Designing a minibinder against a DUF7674 domain-containing protein

The site on this DUF7674 domain-containing protein from Cytophagales posed a problem of mixed chemistry. Its helices displayed leucines and an isoleucine among positively charged lysines, beside a loop with exposed backbone groups. A binder had to cover the nonpolar surface while leaving the polar groups with either a partner or access to water.

Target sequence: MDSKILKTLKEWLPDLIATDSTKSEYEHLKHLAEYCRYPFVKEDQAKAEQIFKIISLLYASGTLHDRNAIENEFLSVLAMDEAPSSLKMHLKAFPEKLKAAYLKTILEN

Starting binder, a helical protein of 77 residues: MRRRFRRLRELLEEFAGDPGVPEDLLDFFEIFLDVFEYALERFSNSSEVTSVARRFLLNRRFRYYFYRFLRYLRENA

The predicted pose of the binder on its target:
């Protein structure tokens, strides 16, 4: 059975995550973060914002496990070696709850 | 040893109005201010404030931009 995270990602992002995917939620979170990095975030800002909204909902409603998975597999990958302009684009696009988690990630990385 | 950000924020706003300031340096200061404000809200005692300073010094990205900022101030003071 798919986790809550994986079920939600398959339902709301079917163009990026195949319903019959056998990849783990961790692998998909990493892939989504890579999709939202420079330069791809510039090329499709609307898609990145859609992804951020979905991740934010999962983060806000999630268990400790879900929040840790999002922090470690999505936020950390998103922030890794990004230039200030890209970090600024991410923070501007983030819903408020995710902003705080991202700032924590940036400080700790 | 409370340090207020008022003078630094005023300086950064002056920099934002100066077309000679590199844009990536301005972007860095926006991020730096946001992260530091987050850290101050989270860490209310002196030992945790020291930890914030250490994290900035250990972070290669912040260290690089911080030294660029200091050089800019020295050359444009």
């Amino acid at each position: 059975m798919d986790s809550k995270i994986l079920k939600t990602l398959k339902e709301w992002l079917p163009d990026l995550i195949a319903t019959d995917s056998t990849k783990s939620e961790y692998e998909h979170l990493k892939h989504l973060a890579e999709y939202c990095r420079y330069p791809f975030v510039k090329e499709d800002q609307a898609k990145a914002e859609q992804i951020f909204k979905i991740i934010s909902l999962l983060y806000a409603s999630g268990t400790l496990h879900d929040r840790n998975a999002i922090e470690n597999e999505f936020l950390s990958v998103l922030a890794m070696d990004e230039a200030p302009s890209s970090l600024k684009m991410h923070l501007k696009a983030f819903p408020e709850k995710l902003k705080a988690a991202y700032l924590k990630t940036i400080l700790e990385n | 040893m409370r340090r207020r950000f008022r003078r630094l924020r005023e300086l950064l706003e002056e920099f934002a109005g100066d077309p000679g300031v590199p844009e990536d340096l301005l972007d860095f200061f926006e991020i730096f201010l946001d992260v530091f404000e987050y850290a101050l809200e989270r860490f209310s005692n002196s030992s945790e404030v020291t930890s914030v300073a250490r994290r900035f010094l250990l972070n290669r990205r912040f260290r690089y931009y911080f030294y660029r900022f200091l050089r800019y101030l020295r050359e444009n003071a």

Every structure and binding outcome here was a computed prediction, with nothing measured. Each candidate carried one swap, chosen by a script, and was compared with the working design, the best binder up to that point.

1. V52T replaced a valine in the binder's third helix that had no steady contact with the target. With this swap introduced, predicted affinity rose. Thr52 packed against target Leu107, while binder Arg55 eased off that leucine and binder Val35 lost target Ile106. Threonine resembles valine in shape but carries a hydroxyl, which may have suited a partly exposed position. V52T entered the working design.

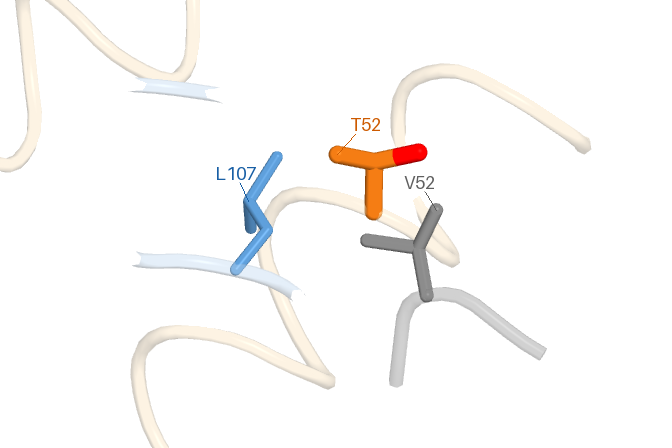
V52T is shown beside target Leu107, with the old side chain in gray, the new one in orange and the target in blue. The close-ups each come from a single predicted structure, whose polar contacts are dashed; only those that persist from model to model count as bonds in the text.

2. E30F changed a glutamate in the binder's second helix that lay against target Lys88 and formed a salt bridge with it. Per the model, binding moved downward. Phe30 still touched Lys88 but could not pair with its charge, and in this setting the ring apparently offered too little in exchange. Glu30 stayed.

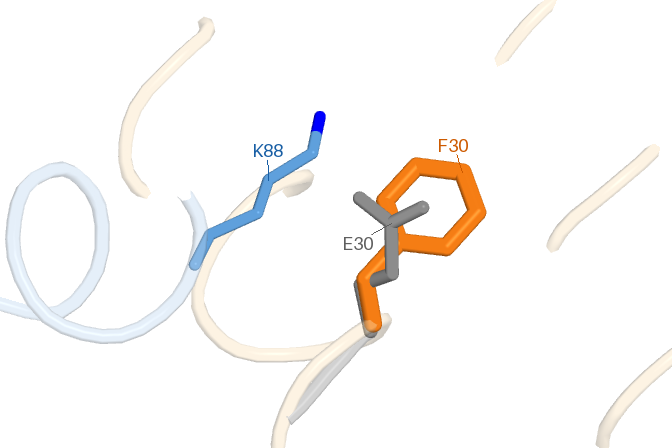
E30F is shown with target Lys88.

3. I31Y put a large aromatic side chain in the second helix, where binder Ile31 rested on target Leu87. The model said the swap weakened the interface, and it was dropped. The candidate could not be placed reliably on the target, so its contacts were unknown. Tyrosine may simply have been too bulky.

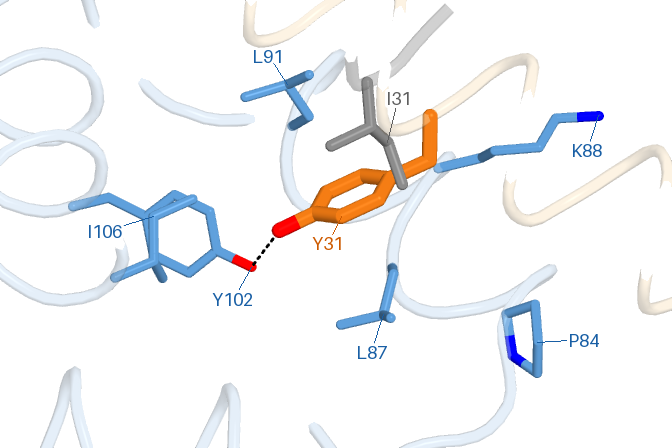
I31Y is shown among target Pro84, Leu87, Lys88, Leu91, Tyr102 and Ile106.

4. D27N neutralized binder Asp27, a second-helix residue that touched target Pro84, Ser85 and Lys88 and made a salt bridge to the lysine. This candidate was predicted to bind far less avidly, and no trustworthy complex emerged. Because asparagine nearly matches aspartate in size, the missing charge was the likeliest cause. Asp27 was retained.

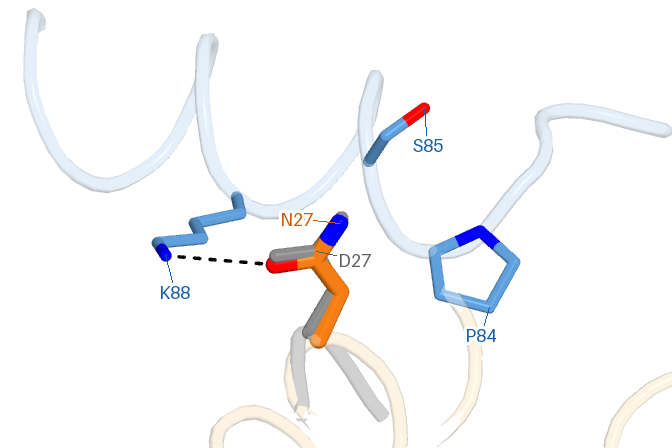
D27N is shown with target Pro84, Ser85 and Lys88.

5. D27T exchanged the same aspartate, the partner of target Lys88, for a small, branched, neutral residue. As modeled, it appeared to impair binding severely and was discarded. Again the binder's placement was uncertain. Both asparagine and threonine can form hydrogen bonds, which suggested that polarity alone could not substitute for the carboxylate.

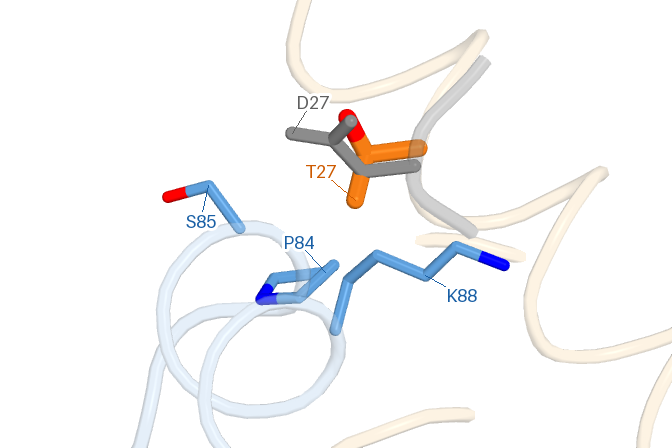
D27T is shown beside target Pro84, Ser85 and Lys88.

6. R61H altered a binder loop arginine that donated a hydrogen bond to the backbone of target Ala79. It yielded a binder expected to grip less firmly than the working design, so Arg61 stayed. There was no dependable structure to inspect, but histidine, shorter and mostly uncharged, plausibly could not reach the target loop in the same way.

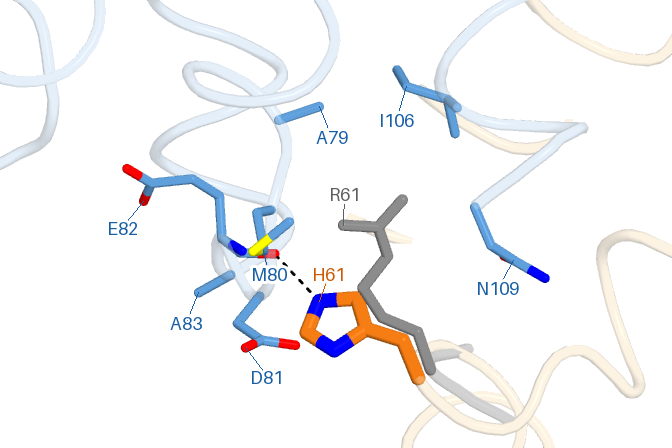
R61H is shown with target Ala79 through Ala83, Ile106 and Asn109.

7. R61W put tryptophan in place of that arginine and its link to target Ala79. Computed affinity fell sharply, and the swap was set aside. The binding arrangement was unresolved. Tryptophan has a hydrogen-bond donor, but its rigid ring system probably could not aim it as arginine's flexible chain could.

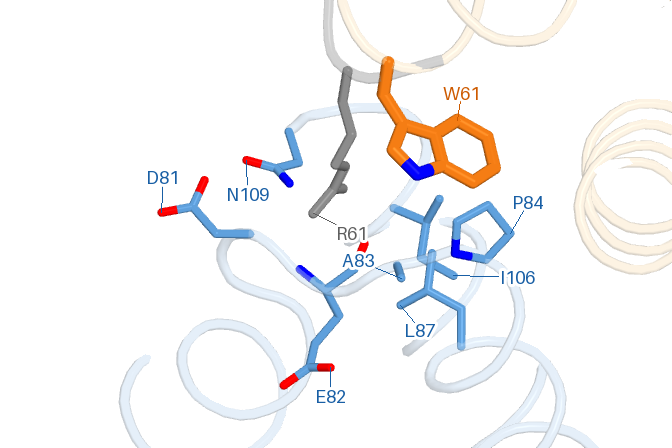
R61W is shown with target Asp81 through Pro84, Leu87, Ile106 and Asn109.

8. R61F replaced the same donor to target Ala79 with a wholly nonpolar ring. Modeled binding moved steeply downward, again without a reliable placement, and Arg61 remained. Taken together, the three ring substitutions suggested that the target's backbone carbonyl was best served by a long, flexible, positively charged donor.

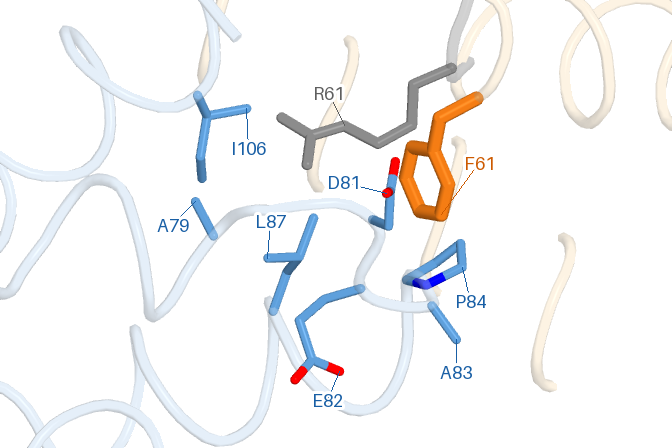
R61F is shown near target Ala79, Asp81 through Pro84, Leu87 and Ile106.

9. R55Q changed a third-helix arginine of the binder that only grazed target Leu107. The model said the interface was about as strong as before. Gln55 made a hydrogen bond to the backbone of Leu107, but an exposed hydrogen bond largely replaces one to water, which may explain the lack of gain. The working design kept Arg55.

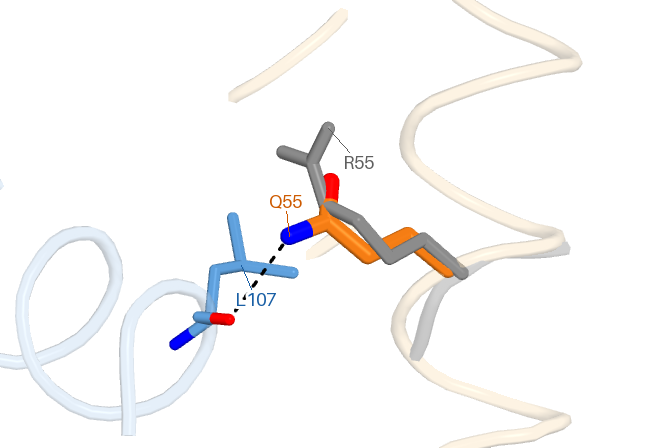
R55Q is shown beside target Leu107.

10. I31V trimmed a carbon from binder Ile31, which lay against target Leu87. The prediction was for more avid binding. Val31 touched target Leu87, Lys88 and Leu91, and binder Tyr38 gained contact with target Ala100. The smaller side chain probably let the helix settle closer, a reading consistent with the loss seen for bulky tyrosine. I31V was carried forward.

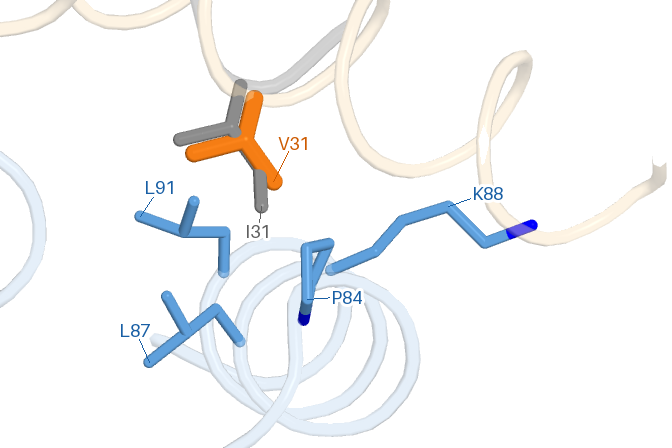
I31V is shown among target Pro84, Leu87, Lys88 and Leu91.

11. L12Y changed a leucine in the binder's first helix that made no lasting contact with the target. In the model, it appeared to enhance binding. Tyr12 had no steady target contact either, so the contacts did not explain the gain, although an indirect effect on the binder's fold was possible. L12Y joined the working design.

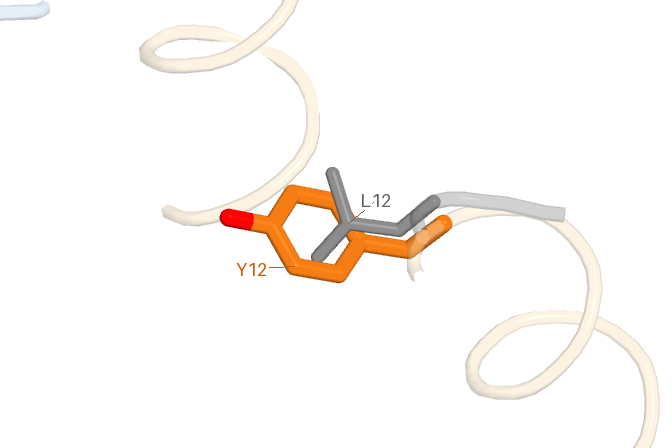
L12Y is shown with no target residue near enough to draw.

12. Y38D removed a second-helix tyrosine that spread across target Ala100, Leu103, Lys104 and Leu107. It yielded a binder predicted to grip far less firmly. Asp38 touched only Leu103, binder Val35 and Thr52 lost target Leu107, and binder Arg61 lost a hydrogen bond to the backbone of target Glu82. A short, charged side chain was presumably a poor cover for this largely nonpolar patch. Tyr38 stayed.

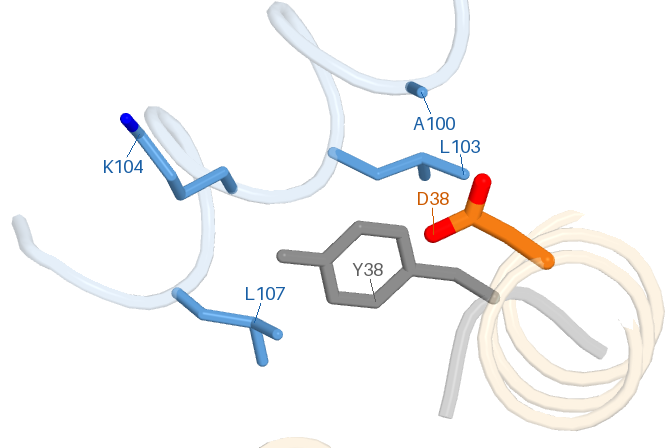
Y38D is shown with target Ala100, Leu103, Lys104 and Leu107.

13. F56D replaced a third-helix phenylalanine that just brushed target Ile106 and Leu107. With aspartate there, predicted affinity fell greatly, and the swap was rejected. Asp56 made no steady target contact, binder Thr52 lost target Leu107, and binder Asp34 lost a salt bridge to target Lys99. Binder Glu30 switched its salt bridge from target Lys92 to Lys88, while binder Val35 gained target Ile106. Such scattered changes suggested that Phe56 supported the shape of the binding face.

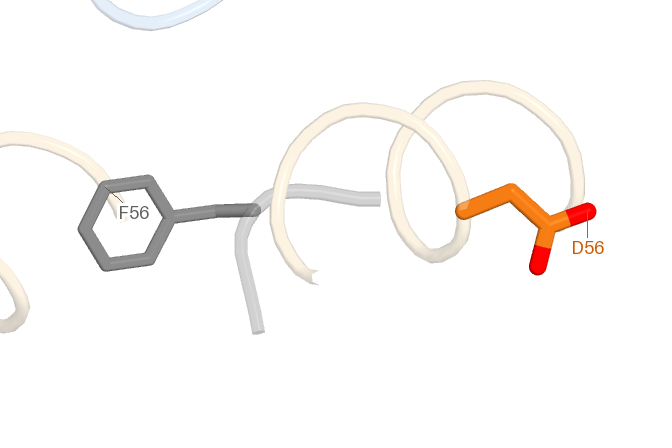
F56D is shown with the old binder overlaid on the new pose and no target residue close enough to draw.

14. D34I changed binder Asp34, in the second helix, which touched target Leu91 and Leu103 and paired with target Lys99. Per the model, binding declined. Ile34 kept only Leu91, binder Val35 lost target Leu107, and binder Tyr38 lost target Lys104 and Leu107. Binder Glu30 gained a salt bridge to target Lys88 and binder Phe56 settled on Leu107, but these apparently did not repay the lost charge pair and packing. Asp34 was retained.

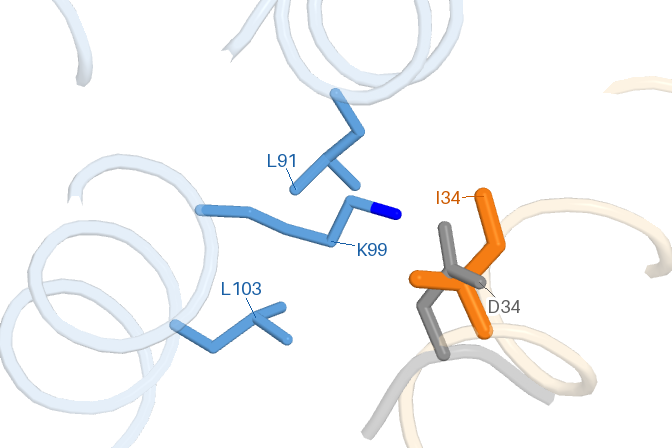
D34I is shown with target Leu91, Lys99 and Leu103.

15. Y65Q replaced a tyrosine in the binder's fourth helix that rested on target Pro84. The model said this weakened the interface greatly. Gln65 still touched the proline, while binder Phe62 gained Pro84 and lost target Ile106. Aromatic rings stack well on proline, so glutamine likely made a poorer contact even though its partner was unchanged. Tyr65 stayed.

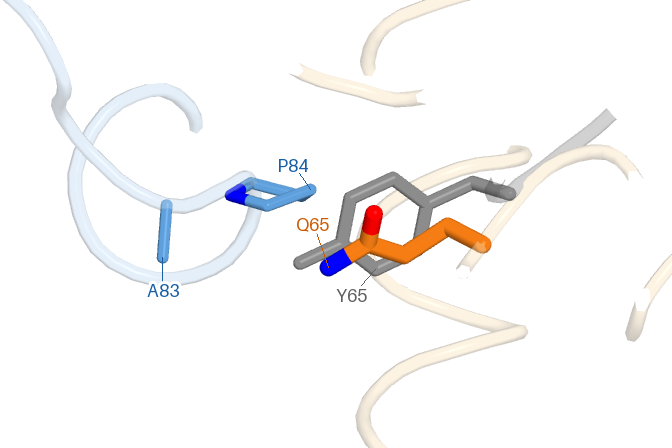
Y65Q is shown beside target Ala83 and Pro84.

16. R55K kept the positive charge of binder Arg55, which made only glancing contact with target Leu107. The candidate was expected to bind much as before and was not adopted. Lys55 likewise skimmed Leu107. Together with the glutamine result, this suggested that the position contributed little.

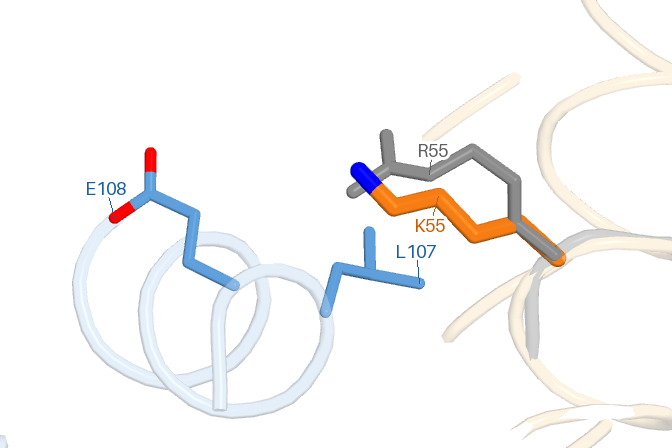
R55K is shown with target Leu107 and Glu108.

17. E30F was tried in a working design that now included I31V and L12Y, where binder Glu30 lay against target Lys88 but made its salt bridge with Lys92. As modeled, the swap appeared to enhance binding. Phe30 packed against both lysines, presumably along their hydrocarbon stems. In candidate 2 the same swap had cost a bridge to Lys88 and reached no new partner, so the intervening changes may have positioned the ring better or made the glutamate more dispensable. E30F was kept.

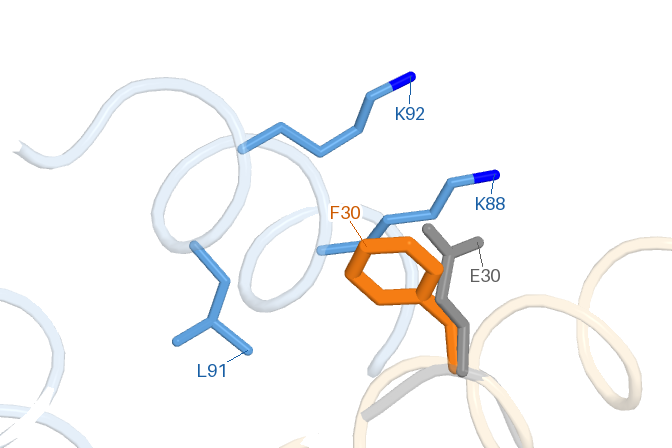
E30F is shown with target Lys88, Leu91 and Lys92.

18. F62K put a charge in the fourth helix, where binder Phe62 contacted target Leu87 and Ile106. It yielded a binder computed to grip far less firmly. Lys62 gave up that packing for a hydrogen bond to the Ile106 backbone. Binder Arg61 shifted from the backbone of target Ala79 and Glu82 to that of Asp81, and binder Phe30 gained target Leu91. Losing the ring's nonpolar cover probably outweighed the new contacts, and Phe62 remained.

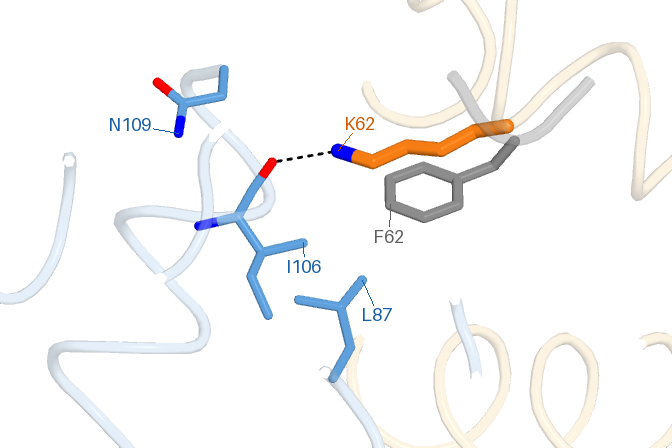
F62K is shown with target Leu87, Ile106 and Asn109.

19. F56W enlarged binder Phe56, which lightly touched target Ile106 and Leu107. With tryptophan introduced, predicted affinity dropped steeply, and the swap was discarded. Yet Trp56 packed against both residues, and binder Phe30 gained target Leu91, so the contacts did not account for the loss. Since aspartate had also fared badly, the position may have required phenylalanine's particular size and shape.

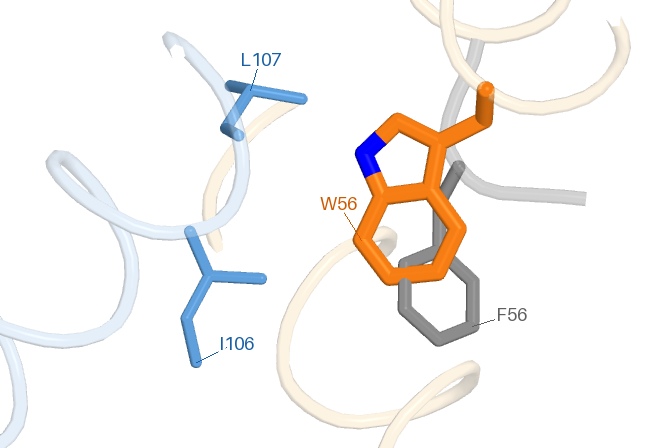
F56W is shown beside target Ile106 and Leu107.

The best design was candidate 17, carrying L12Y+E30F+I31V+V52T. It was predicted to bind far better than the starting binder, and its interface was modeled with confidence.

Final sequence: MRRRFRRLRELYEEFAGDPGVPEDLLDFFFVFLDVFEYALERFSNSSEVTSTARRFLLNRRFRYYFYRFLRYLRENA

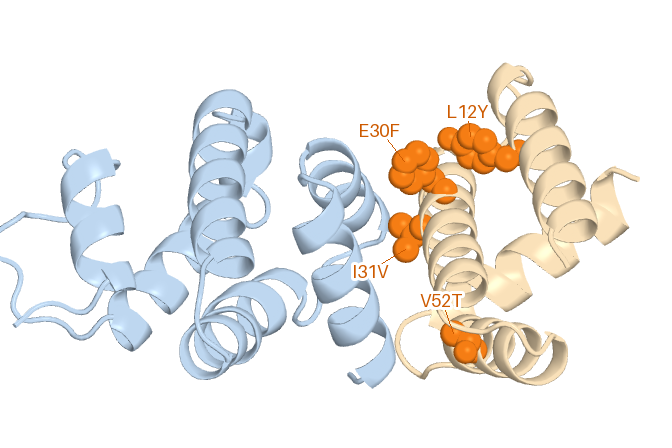
The whole final complex is shown with the target in pale blue, the binder in pale orange and the side chains that differ from the start as orange spheres.

Against this target, the predictions favored aromatic cover for the nonpolar surface: binder Tyr38 on target Leu103, Lys104 and Leu107, binder Phe62 on target Leu87 and Ile106, and binder Tyr65 on target Pro84. They favored small branched residues at binder positions 31 and 52, with valine against target Leu87, Lys88 and Leu91 and threonine against target Leu107. Binder Phe28 and Val35 also lay in the interface but were never varied. Binder Phe56 and Tyr12 were preferred despite little or no direct contact, and Phe30 only in the later background, where it reached target Lys92 as well as Lys88.

Around that packing, the predictions favored specific polar partners: binder Asp27 for target Lys88, binder Asp34 for target Lys99, and binder Arg61 for the backbone of target Ala79 and Glu82. Binder position 55 accepted arginine, lysine or glutamine about equally. Within the binder, the predictions argued against neutralizing either aspartate, placing a ring at 31 or 61, putting aspartate or tryptophan at 56, or trading the aromatics at 38, 62 and 65 for charged or amide side chains.